Interviewer: The target is a bacterial bifunctional riboflavin kinase/FMN adenylyltransferase: MAGPPYRVSGTVVQGDGRGRRIGFPTANLETWPRQVLPANGVYACWAGLADRAAPHPAVVNIGVRPTFGGQSMTVEAHLIHFAGDLYGQTLALDFVQRLRGEQRFAGIEALVAQIANDREAAQQTLASL

The starting nanobody, numbered sequentially like the target, is: QVQLVESGGGLVQAGDSLRLSCAASGRTSSIYEMAWFRQAPGKEREFVAAIVWEIDRTYYADSVRGRFTISKDNAKNTVNLRMNSLKSEDTAIYYCAAATTFLESGYYPPEEYNYWGQGTQVTVSS

Designer: All structures and binding outcomes here are computed, not measured.

Interviewer: The first variant swaps the binder's Tyr32 to Lys, Tyr108 to Ser and Glu112 to Ser. What happens?

Designer: Predicted binding is improved, and this becomes the reference. In CDR1, Lys32 gives up tyrosine's contact with target Gly107 but hydrogen-bonds to the neighbouring Ala106 backbone. In CDR3, Ser108 gains a hydrogen bond to target Arg104. That arginine loses its salt bridge with position 112 and pairs with binder Glu33 instead. No single swap can take the credit.

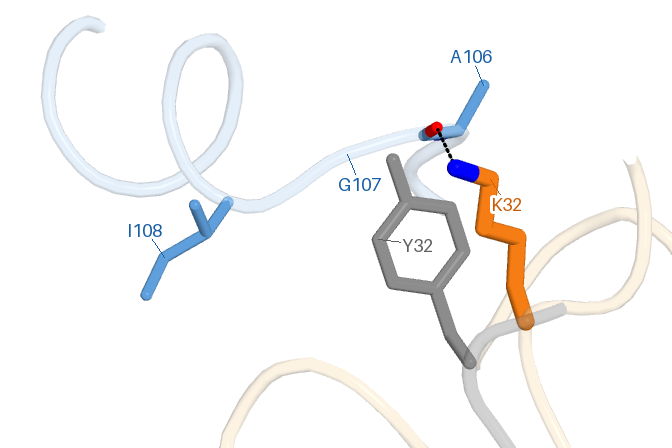
Tyr32 to Lys beside target Ala106, Gly107 and Ile108, with the old side chain gray, the new one orange and target residues blue. The close-ups each come from a single predicted structure, whose polar contacts are dashed; the text follows the consensus of the predictions, so the two can differ.

Interviewer: What about Arg57 to Asp, Thr100 to Asp and Thr101 to Tyr?

Designer: The modelled interface deteriorates. In CDR2, Asp57 trades salt bridges with target Asp16 and Glu76 for ones with Arg18 and Arg21, while Asp100 makes no lasting contact. Tyr101 loses threonine's packing against target Phe105 and Ala106, and binder Glu33 and Ser108 both release target Arg104. Those losses may outweigh the new charge pairs.

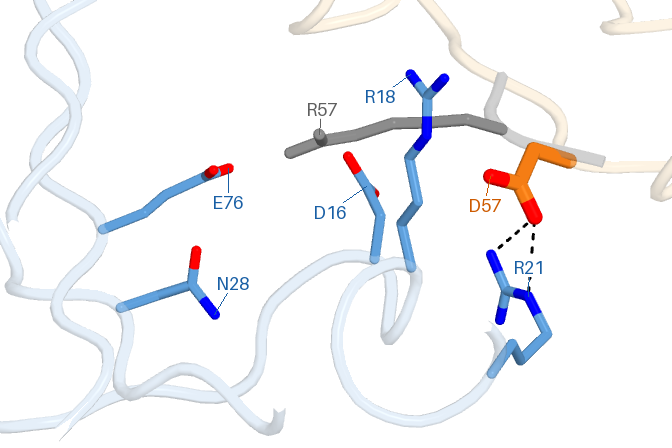
Arg57 to Asp, with target Asp16, Arg18, Arg21 and Glu76.

Interviewer: And Val52 to Ile, Ile55 to Gln and Arg57 to Trp, all in CDR2?

Designer: Together they are predicted to be advantageous, and form the new reference. Arg57 had salt bridges but sat near the like-charged target Arg18. Trp57 lies against that arginine and reaches Ile22, Ile108 and Leu111, a hydrophobic patch that plausibly suits a large ring. Gln55 loses a backbone hydrogen bond to target Arg21, and position 52 makes no consistent contact either way.

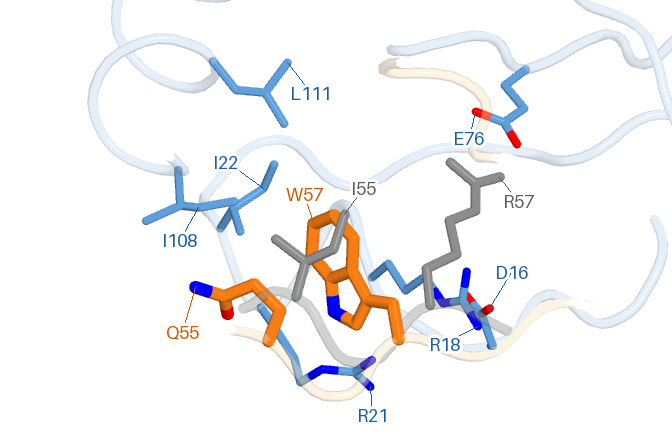
Arg57 to Trp and Ile55 to Gln, with target Arg18, Arg21, Ile22, Ile108 and Leu111.

Interviewer: How does Tyr59 to Lys fare alone?

Designer: Predicted binding is reduced. Tyr59, in CDR2, rests against target Arg18 and hydrogen-bonds to it, whereas lysine hardly reaches it. A positive side chain is probably a poor neighbour for arginine, and new hydrogen bonds from CDR3 do not compensate.

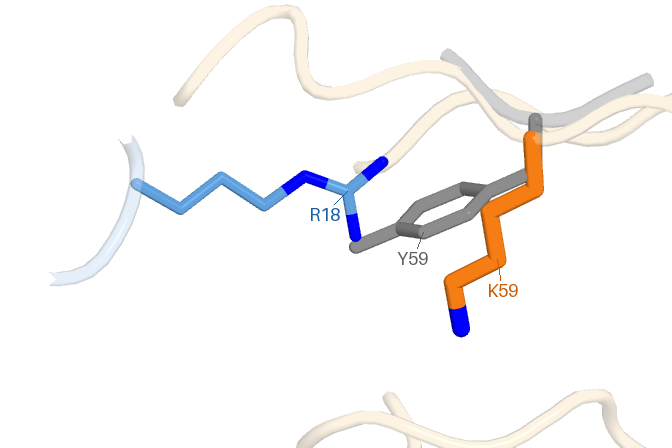
Tyr59 to Lys beside target Arg18.

Interviewer: What does Leu103 to Val do in CDR3?

Designer: It is predicted to be damaging. Valine keeps leucine's packing against target Arg104 and adds Glu102, so the contacts do not explain the result.

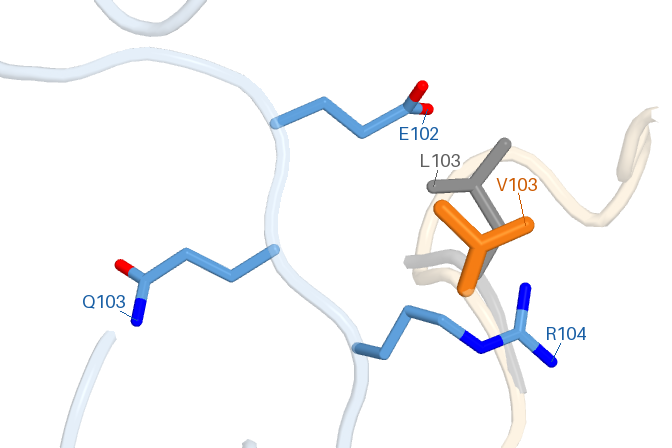
Leu103 to Val, with target Glu102, Gln103 and Arg104.

Interviewer: Take Lys32 to Leu, Gln55 to Trp and Thr101 to Tyr.

Designer: The modelled interface deteriorates sharply. Leu32 still touches target Ala106, and Trp55 adds contact with target Ile22. But Tyr101 again loses target Phe105 and the backbone hydrogen bond to Arg104, which again parts from binder Glu33 and Ser108. The repetition suggests the ring is too bulky here, though it is not tested alone.

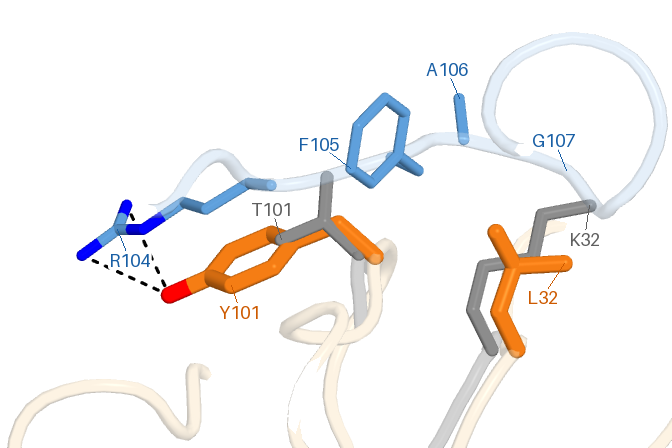
Thr101 to Tyr and Lys32 to Leu, with target Arg104, Phe105, Ala106 and Gly107.

Interviewer: What follows from Lys32 to Arg, Glu104 to Met and Ser112 to Gln?

Designer: Predicted binding is reduced. Arg32 hydrogen-bonds to the target's Ala106 backbone, and Gln112 leans on its Arg104. Met104, in CDR3, finds target Arg18, Ile22 and Leu111, but gives up glutamate's salt bridge with Arg100 and hydrogen bonds with the Gln103 backbone. Losing that polar anchor is the likeliest cost.

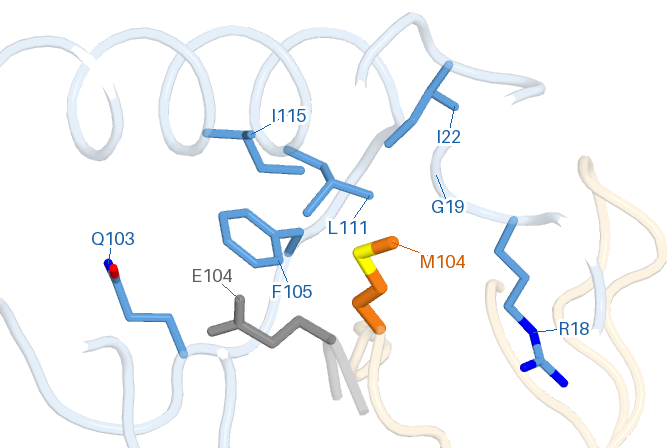
Glu104 to Met, with target Arg18, Ile22, Gln103, Phe105 and Leu111.

Interviewer: Suppose Gln55 goes back to Ile.

Designer: The modelled interface improves, and this becomes the reference. Isoleucine keeps the contact with target Ile108 and restores the backbone hydrogen bond to Arg21. Binder Glu54 also engages target Ile108, though Tyr59 loses its hydrogen bond to target Arg18. A branched hydrophobic residue seems to seat this loop better, so the earlier CDR2 gain probably came despite glutamine.

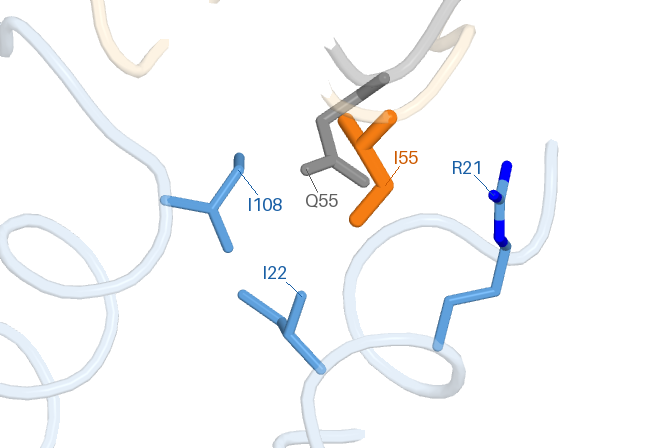
Gln55 to Ile, with target Arg21, Ile22 and Ile108.

Interviewer: What about Glu54 to Leu, Glu104 to Asp and Tyr107 to Asp?

Designer: They are predicted to be severely damaging, and the binder has no reliable placement, so new contacts cannot be read. In the reference, Glu54 hydrogen-bonds to the target's Ile108 backbone, Glu104 pairs with its Arg100, and Tyr107 covers its Val64, Arg65 and Pro66. Any of these could be lost.

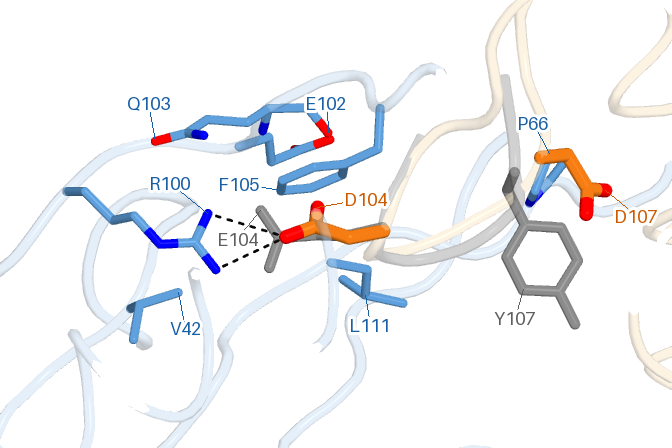
Glu104 to Asp and Tyr107 to Asp, with target Pro66, Arg100, Gln103 and Phe105.

Interviewer: And Glu54 to Ser, Trp57 to Gln and Thr101 to Leu?

Designer: Predicted binding is greatly reduced. Ser54 only grazes target Ile108. Gln57 hydrogen-bonds to the target backbone at Asp16 and Arg18 but leaves the hydrophobic patch. Leu101 retains packing but loses threonine's hydrogen bonds to target Arg104. Each could contribute.

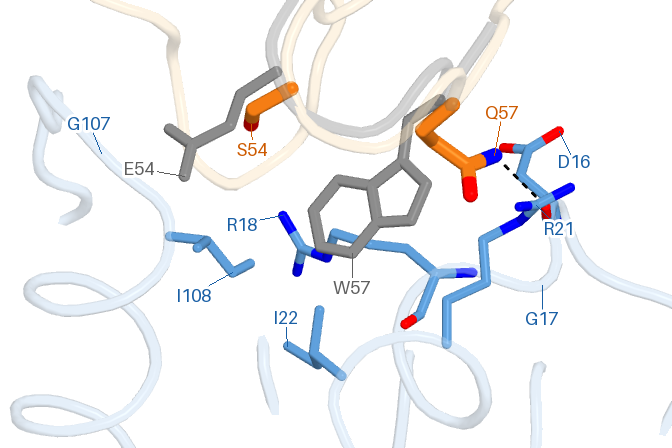
Trp57 to Gln and Glu54 to Ser, with target Asp16, Arg18, Ile22 and Ile108.

Interviewer: How do Ile55 to Tyr, Trp57 to Glu and Tyr107 to Glu compare?

Designer: The modelled interface deteriorates badly. Tyr55 loses the backbone hydrogen bond to target Arg21, and Glu107 no longer touches target Val64. Glu57 forms a salt bridge with target Arg18, but sits near the negative Asp16 and abandons the hydrophobic patch. These mixed target charges may be hard to satisfy with a charged side chain.

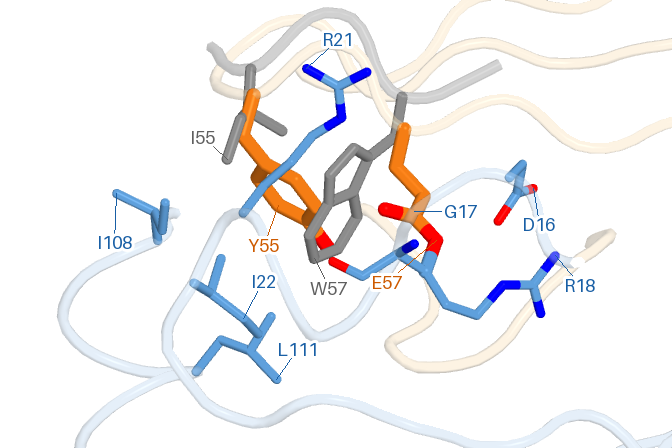
Trp57 to Glu and Ile55 to Tyr, with target Asp16, Arg18, Arg21, Ile22 and Ile108.

Interviewer: Consider Lys32 to Met, Trp57 to Arg and Thr101 to Glu.

Designer: This variant is predicted to be very damaging. Met32 stays against target Ala106. Arg57 regains salt bridges with target Asp16 and Glu76, but is again near Arg18 and off the hydrophobic patch. Glu101 pairs with target Arg104 while binder Glu33 lets go. Added salt bridges apparently cannot replace the lost packing.

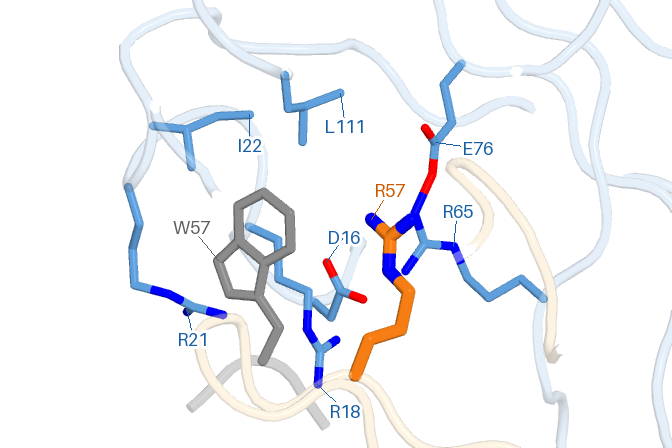
Trp57 to Arg, with target Asp16, Arg18, Ile22, Glu76 and Leu111.

Interviewer: And Thr101 to Asp by itself?

Designer: Predicted binding is essentially unchanged, so the reference stays. Asp101 keeps the backbone hydrogen bond to target Arg104 and takes over the salt bridge from binder Glu33, while losing contact with target Phe105 and Ala106. It looks like an even trade, and shows that Glu33's pairing is replaceable.

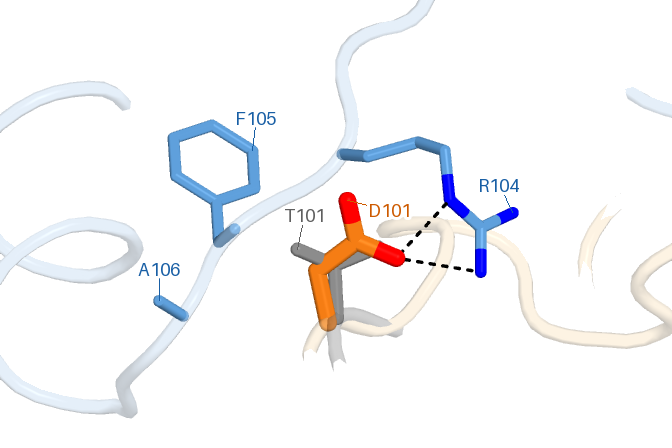
Thr101 to Asp, with target Arg104, Phe105 and Ala106.

Interviewer: What about Lys32 to Arg, Trp57 to Tyr and Ser105 to Asn?

Designer: They are predicted to be tolerated, with no clear gain, and are not carried forward. Tyr57 leaves the hydrophobic patch but stays against target Arg18 and hydrogen-bonds to Asp16. Asn105 keeps serine's hydrogen bond to target Glu102 and adds Arg18 and Asn61, while Arg32 bonds to the target's Ala106 backbone. These gains may offset losing tryptophan.

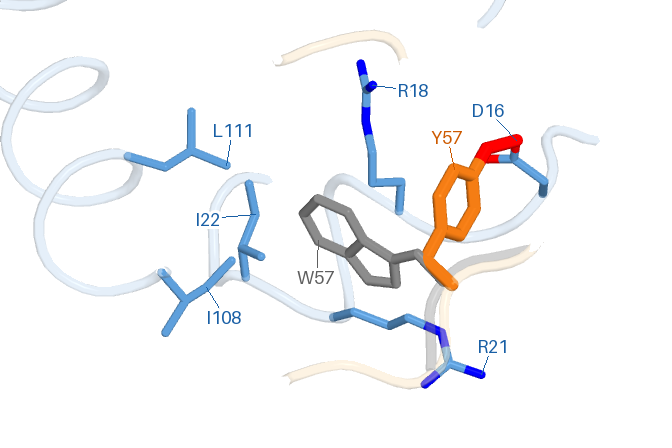
Trp57 to Tyr, with target Asp16, Arg18, Ile22, Ile108 and Leu111.

Interviewer: And Glu54 to Gln, Leu103 to Glu and Ser108 to Ala?

Designer: Predicted binding is much reduced. Gln54 retains its hold on target Ile108 and adds a hydrogen bond to Glu109. Glu103 gains a salt bridge with target Arg104, Ala108 loses serine's hydrogen bond to it, and binder Glu104 sits near the like-charged target Asp118. These changes hardly explain so large a drop.

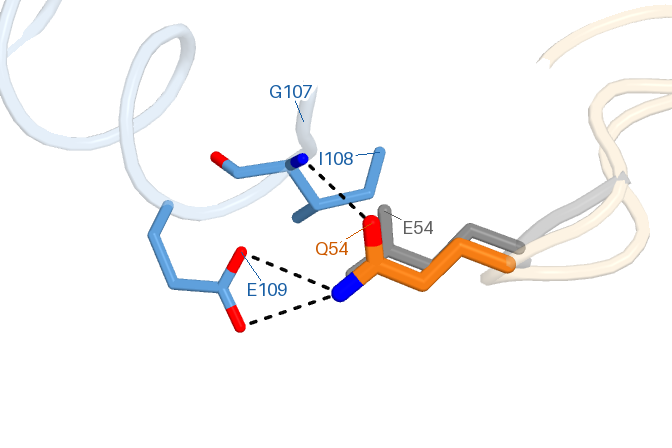
Glu54 to Gln, with target Gly107, Ile108 and Glu109.

Interviewer: Which design comes out best overall?

Designer: The reference with Ile55 restored, whose predicted binding is greatly improved over the start, with a confidently modelled interface. It carries Tyr32 to Lys, Val52 to Ile, Arg57 to Trp, Tyr108 to Ser and Glu112 to Ser: QVQLVESGGGLVQAGDSLRLSCAASGRTSSIKEMAWFRQAPGKEREFVAAIIWEIDWTYYADSVRGRFTISKDNAKNTVNLRMNSLKSEDTAIYYCAAATTFLESGYSPPESYNYWGQGTQVTVSS

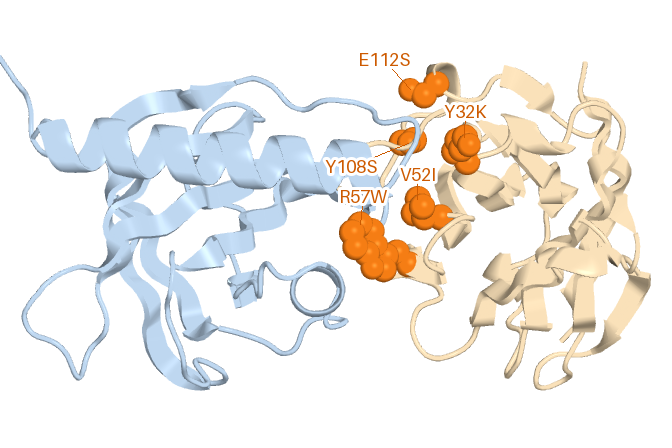
The final complex, with the target pale blue, the binder pale orange and side chains that differ from the start as orange spheres.

Interviewer: What does this target want from a binder?

Designer: In CDR2, the predictions favor tryptophan at 57 over target Ile22, Ile108 and Leu111, isoleucine at 55, Tyr59 against target Arg18, and Glu54 at the target's Ile108 backbone.

In CDR3, they favor a small polar residue at 101, threonine or aspartate, along with Leu103 and Ser108, all facing target Arg104. Phe102, never swapped, pairs backbones with target Phe105 and lies against Leu111. Glu104 supplies an acid for target Arg100, and Tyr107 a ring over target Pro66.

They argue against lysine at 59, valine at 103 and glutamine at 55. Less certainly, because those swaps come in groups, they disfavor larger residues at 101, replacing Glu104, and trading hydrophobic packing at 57 for salt bridges.